# Nanobody substitutions against a bAvd-like protein

The target was a bAvd-like domain-containing protein from unclassified Candidatus Hydrogenedentes.

Target sequence: MNTPEIKNSDVRELRALTAWMEFLAWLLPTTEKFPKKARLTLTNRIDNLALDVAMTLTEGQYSKAPRGHIREANLLLTQLRLLLRLSHTLAFLPHKQYEYASRKIDEVGRMLGAWGKAGEKAEG

Starting nanobody, numbered sequentially along the chain: QVQLVESGGGSVQPGGSLRLSCVVSGYDFIILISGWFRQVPGKGLEWVSGIFSSNGRTYYADSVKGRFTISQDNAKNTVYLQMNSLKPEDTAMYYCAAFVLAKDTKKVYLYWGKGTQVTVSS

Structure prediction before any mutation:
């Protein structure tokens, strides 16, 4: 019987992915409450961006050279921030929920920044 | 207390097919995302594929795109990996993993299966 080994050096990257998964557990039900007219466009795009972040972080966690994955995740976060701001402007996302989402995204962004600096020299 | 049990591994010749299954069992939980990882002895763990339980969106590592298909049966809490056009480099121990929301604690946990061996050789 074998269990995958996770080394101590991987703990910080797992924190970003775990934090993001907990955010997803909040986000997906929240965007589902948007008006039906927004679901085929705005809700779908927000959900897909957030899921793409989760997969990009997963790929990076298990990559020898995660700089590209970190950069892609940051680009996805930027797009997600824009769509959440739009959702708030359109009154689909109340101010309190927008503030919560902004804080969680910023927290993960800081984790990605720290991860990127740690790997910067190894990639060259 | 969530358990993941893989099955369906085995030996095949190059070009062959296998279907892995992963049954998720436990009490009072919701699967958020599940997927497959693999490990060759002496090498690191490699992500293979993932699926989001709520909407079925799928993701694949470049090395398996077009050959592997992940799917789910939410009624059975089961995730599948259909592996076609297998190559010797696909030989590995395959692990199922899932991010699970525990309803009682409202926290997300990552669970792993024990693994199932896939061997592709002439």
């Amino acid at each position: 019987m074998n269990t995958p080994e996770i080394k101590n050096s991987d703990v910080r990257e797992l924190r970003a992915l775990t934090a993001w998964m907990e955010f997803l557990a909040w986000l997906l039900p929240t965007t589902e409450k948007f008006p039906k007219k927004a679901r085929l466009t705005l809700t779908n795009r927000i959900d897909n961006l957030a899921l793409d972040v989760a997969m990009t972080l997963t790929e990076g966690q298990y990559s020898k050279a995660p700089r590209g994955h970190i950069r892609e995740a940051n680009l996805l976060l930027t797009q997600l921030r824009l769509l959440l701001r739009l959702s708030h402007t359109l009154a689909f996302l109340p101010h309190k929920q927008y503030e919560y989402a902004s804080r969680k995204i910023d927290e993960v962004g800081r984790m990605l920044g720290a991860w990127g600096k740690a790997g910067e020299k190894a990639e060259g | 207390q969530v358990q993941l049990v893989e099955s369906g591994g085995g030996s095949v010749q190059p070009g062959g097919s296998l279907r892995l299954s992963c049954v998720v069992s436990g009490y009072d939980f919701i699967i958020l995302i599940s997927g497959w990882f693999r490990q060759v002895p002496g090498k690191g763990l490699e992500w293979v594929s993932g699926i989001f339980s709520s909407n079925g969106r799928t993701y694949y590592a470049d090395s398996v795109k077009g050959r592997f298909t992940i799917s789910q049966d939410n009624a059975k809490n089961t995730v599948y990996l259909q592996m076609n056009s297998l190559k010797p480099e696909d030989t590995a121990m395959y692990y199922c993993a899932a991010f699970v929301l525990a309803k009682d604690t409202k926290k997300v946990y990552l669970y792993w299966g024990k693994g199932t061996q896939v061997t592709v050789s002439s």

All structures and outcomes here are computed predictions, and none has been tested by experiment.

## Round 1: F99W

F99W, in the nanobody's CDR3, left the predicted binding about where it was. Phe99 had rested against the target's helical residues Leu17 and Met21. Tryptophan offered a larger aromatic face to these hydrophobic side chains, but the variant could not be placed reliably, so its contacts were unknown. The starting design remained the template.

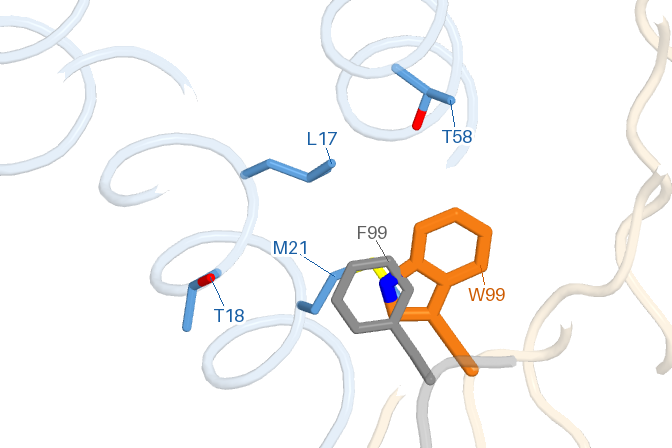
F99W near target Leu17, Thr18 and Met21, with the old side chain in gray, the new one in orange and the target's residues in blue. Throughout, dashed lines are the polar contacts of just the one model drawn; the text goes by what most predictions agree on, which may be fewer bonds.

## Round 2: V108M

The CDR3 substitution V108M was disfavored by the calculation. Val108 had sat against the target's Met21 and Glu22, whereas the methionine variant gave no trustworthy pose. A compact, branched side chain may have suited this helical surface better than a long, flexible one.

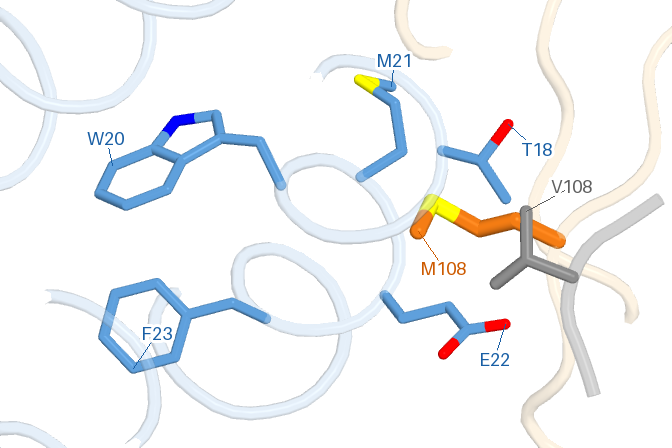
V108M beside target Thr18, Met21 and Glu22.

## Round 3: N55D

N55D, in CDR2, underperformed in silico. Asn55 had only grazed the target's Asn48 and Leu51, and the variant's binding mode was uncertain. Aspartate keeps the shape of asparagine but adds a negative charge and loses the side-chain hydrogen-bond donor, either of which could have been unwelcome so near the target's Asp52.

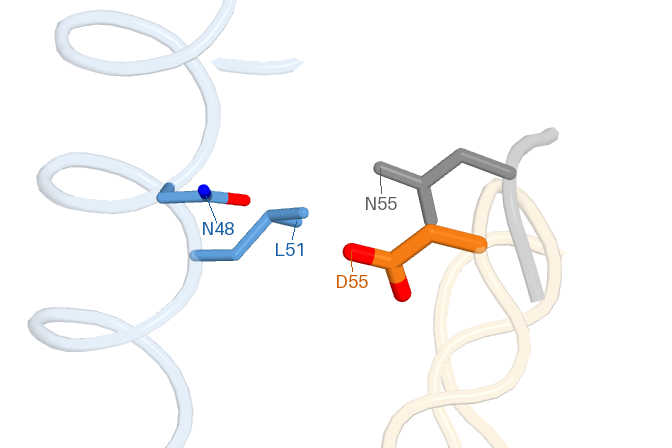
N55D near target Asn48 and Leu51.

## Round 4: F99E

With F99E, the nanobody became a poorer predicted binder. The phenylalanine's contacts with target Leu17 and Met21 were nonpolar, and no dependable pose emerged for the glutamate. Putting a carboxylate against such a patch would probably cost hydration without supplying a charged partner.

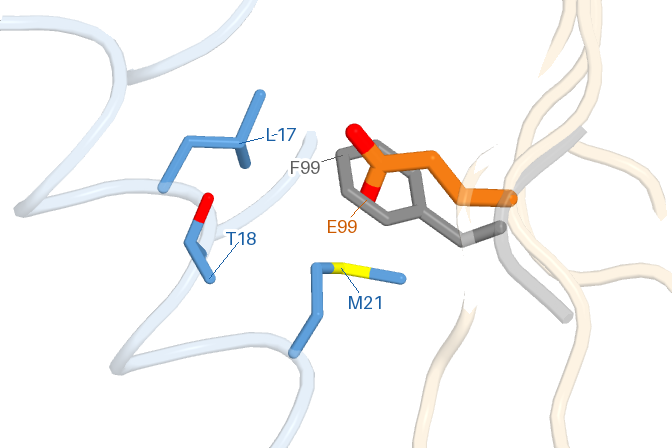
F99E beside target Leu17, Thr18 and Met21.

## Round 5: F52M

F52M was predicted to destabilize the complex. Phe52, in CDR2, had lain against the target's Leu24 and Leu51. Methionine is also hydrophobic, but the variant did not settle into a credible pose, suggesting that the breadth and rigidity of the ring mattered too.

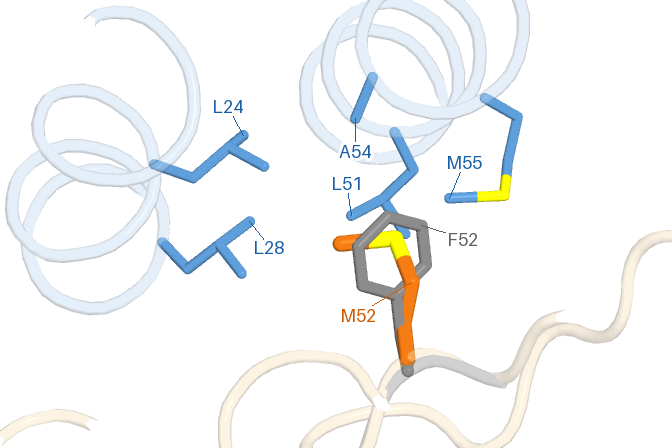
F52M among target Leu24, Leu51, Ala54 and Met55, with the variant laid onto the earlier design's pose.

## Round 6: Y59V

The calculation disfavored Y59V. Tyr59, in CDR2, had both covered the target's Leu51 and Met55 and hydrogen-bonded to its Asp52. The variant's position was unresolved, but valine lacks the hydroxyl for that bond and probably the reach for that packing.

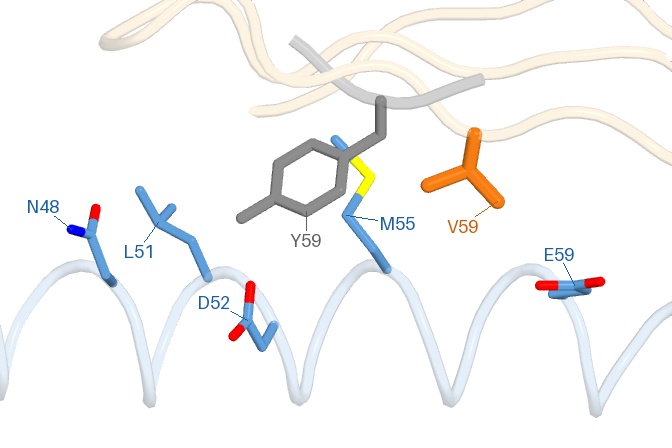
Y59V near target Leu51, Asp52 and Met55.

## Round 7: L32T

L32T, in CDR1, gave a poorer predicted binder. Leu32 had made only glancing contact with the target's Met21 and Ala25, and the threonine variant could not be positioned with confidence. So light a contact explained little, although leucine may also have supported the loop. The template was still the starting design.

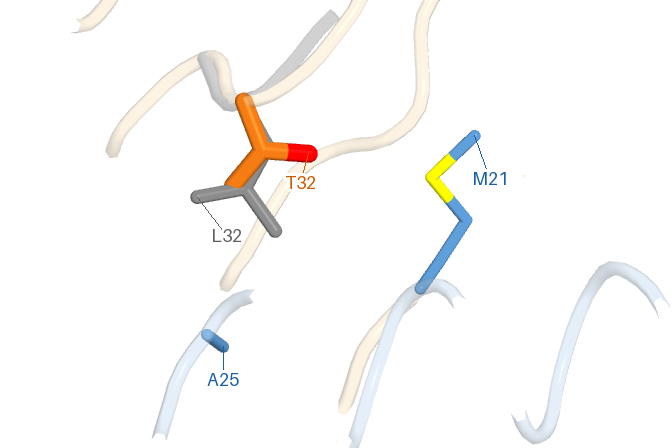
L32T near target Met21 and Ala25, with the variant laid onto the earlier design's pose.

## Round 8: L101V

L101V outperformed the template in silico. Leu101, in CDR3, had held no consistent contact with the target, whereas Val101 settled against its Ala25. Alanine leaves a helix surface open to close approach, and the shorter valine may have let the loop sit more snugly there. This variant became the template.

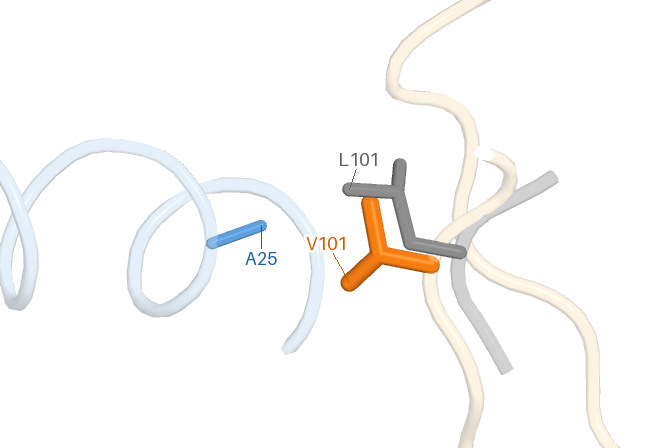
L101V beside target Ala25.

## Round 9: F99W

F99W, now made alongside Val101, was strongly favored by the calculation. Trp99 kept the phenylalanine's contacts with target Leu17 and Met21 and extended them to Thr18, consistent with the indole covering more of the helix.

The same substitution had made no real difference in round 1, so its benefit depended on the neighboring L101V. Perhaps valine seated CDR3 in a way that accommodated the larger ring. The template now carried both substitutions.

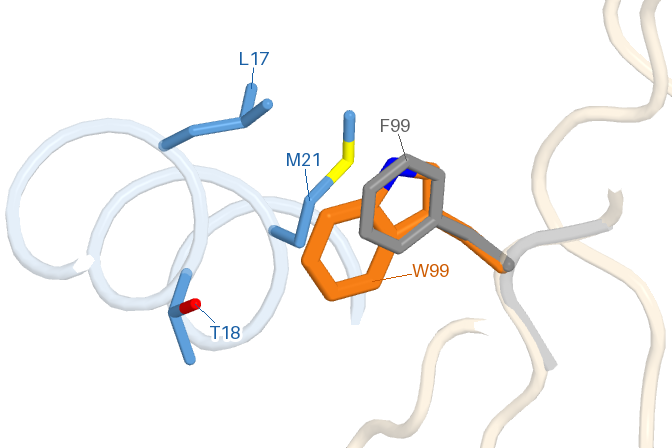
F99W against target Leu17, Thr18 and Met21.

## Round 10: L110I

The CDR3 substitution L110I underperformed in silico. Leu110 had brushed the target's Tyr62, but Ile110 made no lasting contact, and the nanobody's framework residue Trp112 also lost its packing against Tyr62. Moving the branch point closer to the backbone may have disturbed the arrangement around that ring. The template was unchanged.

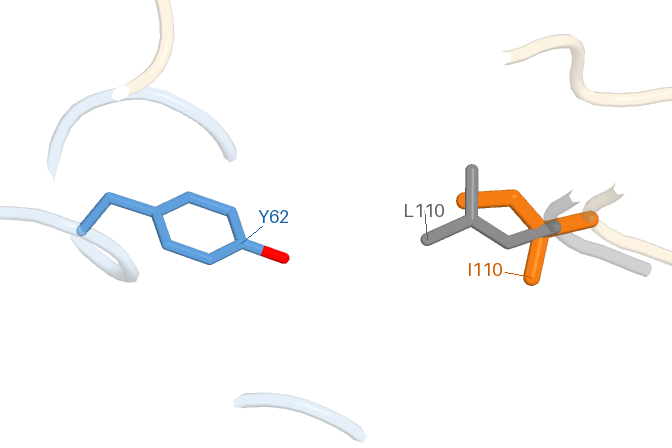
L110I near target Tyr62.

## Round 11: L32F

L32F was predicted to destabilize the complex. Where Leu32 had just skimmed the target's Met21 and Ala25, Phe32 pressed against both and reached Leu24 and Leu28. Meanwhile, the nanobody's Trp99 lost its contact with target Thr18, so the added bulk may have compromised the fit of CDR3. With threonine also disfavored, leucine seemed to offer a suitable balance of size and hydrophobicity, and it stayed.

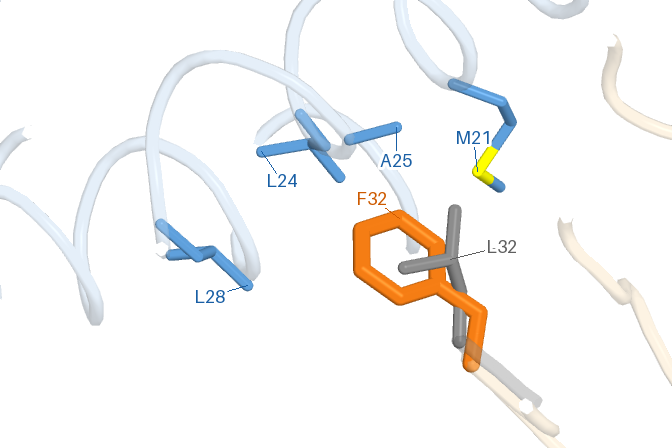
L32F among target Met21, Leu24, Ala25 and Leu28.

## Round 12: R57Y

R57Y produced a much poorer predicted binder. Arg57, in CDR2, had lain along the target's Asn48 and formed a salt bridge with its Asp52. Tyr57 packed against Asn48 and Leu51 but could not replace the charge pair, and the hydrogen bond from nanobody Asn55 to target Asn48 disappeared too. Those polar losses probably outweighed the aromatic packing, and the template kept its arginine.

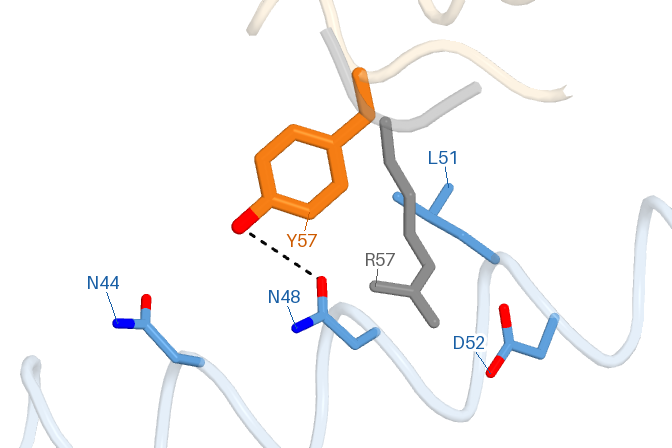
R57Y near target Asn48, Leu51 and Asp52.

## Round 13: Y59S

Y59S was heavily disfavored by the calculation. In this template, Tyr59 had packed against target Leu51, Asp52 and Met55, hydrogen-bonding to Asp52 at both side chain and backbone. The serine variant yielded no reliable pose. Valine had offered only hydrophobicity and serine only a hydroxyl, so the site appeared to need tyrosine's combination of ring, reach and polar tip.

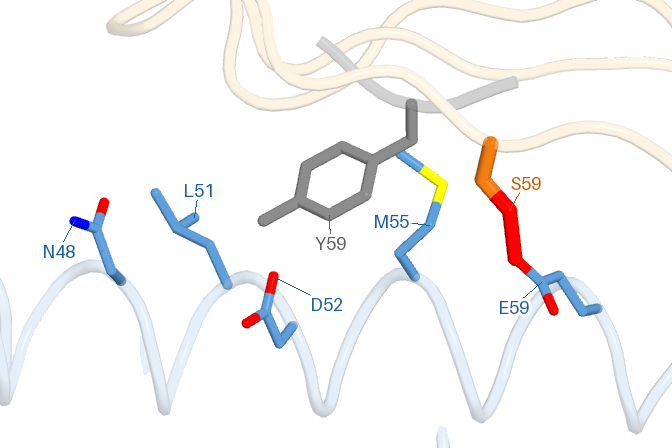
Y59S near target Leu51, Asp52 and Met55.

## Round 14: I33Y

I33Y, in CDR1, outperformed the template by a wide margin in silico. Ile33 had touched both Met21 and Met55 of the target, while Tyr33 engaged only Met55. Aromatic rings often pack well against methionine's polarizable sulfur, which may have helped, though the contacts alone did not explain so large a gain. Tyr33 joined Trp99 and Val101 in the template.

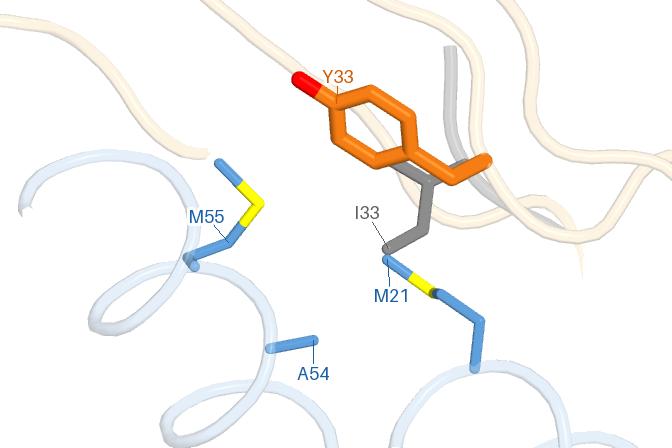
I33Y near target Met21, Ala54 and Met55.

## Round 15: Y33H

Y33H was predicted to destabilize the complex substantially. Like the tyrosine, His33 touched target Met55, but the nanobody shifted its pose. Its Leu32 moved from target Ala25 to Leu51, and its Phe37 lost contact with Thr58. Framework Trp47 gave up packing on Met55 while gaining a hydrogen bond to Glu59 and a backbone-to-backbone bond with Tyr62.

The smaller, more polar imidazole may have been unable to hold the arrangement that tyrosine supported, and the new bonds apparently did not compensate. The template kept Tyr33.

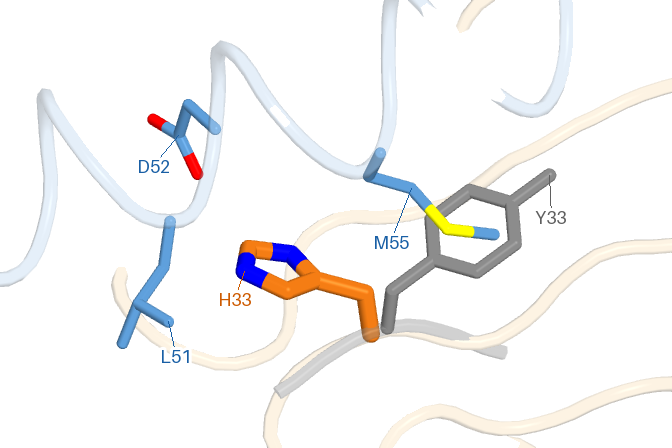
Y33H near target Leu51, Asp52 and Met55, with the old binder laid onto the new pose.

## The final design

The best design combined I33Y, F99W and L101V. It was a far better predicted binder than the starting nanobody, with a confidently modelled interface.

Final sequence: QVQLVESGGGSVQPGGSLRLSCVVSGYDFIILYSGWFRQVPGKGLEWVSGIFSSNGRTYYADSVKGRFTISQDNAKNTVYLQMNSLKPEDTAMYYCAAWVVAKDTKKVYLYWGKGTQVTVSS

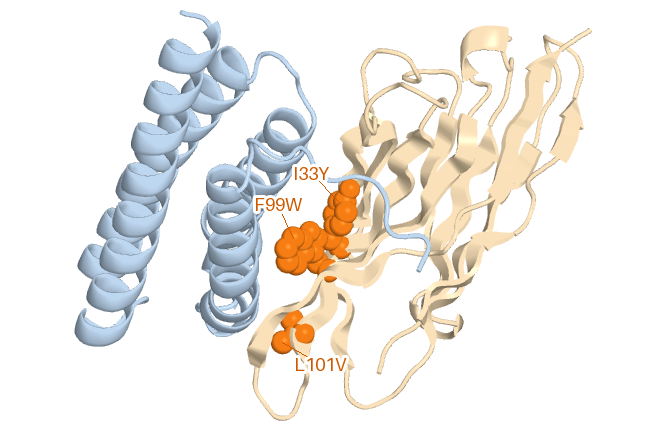
The whole final complex, with the target in pale blue, the nanobody in pale orange and the side chains that differ from the start as orange spheres.

## What this target wants from a binder

The predictions favored large aromatics over the target's helical methionines: the nanobody's Trp99 across Leu17, Thr18 and Met21, Tyr33 on Met55, and Phe52 against Leu51, Ala54 and Met55. Smaller aliphatic side chains suited the neighboring surface, with Leu32 and Val101 on target Ala25 and Val108 on Met21 and Glu22. Tryptophan at 99 paid off only with valine at 101.

At the target's Asp52, the calculations favored a positive charge from Arg57 and a long, hydrogen-bonding aromatic in Tyr59, with a neutral Asn55 bonding to target Asn48. The nanobody's framework residues Phe37, Leu45, Trp47, Tyr95 and Trp112 covered a surface including target Pro4, Thr58, Glu59 and Tyr62, although none of them was varied.

The predictions argued against acidic side chains at nanobody positions 55 and 99, smaller or less rigid replacements for the rings at 33, 52 and 59, and loss of the charge at 57. They also disfavored threonine or phenylalanine at 32, methionine at 108 and isoleucine at 110. Extra contacts did not improve predicted binding when they came at the expense of established packing or polar pairing.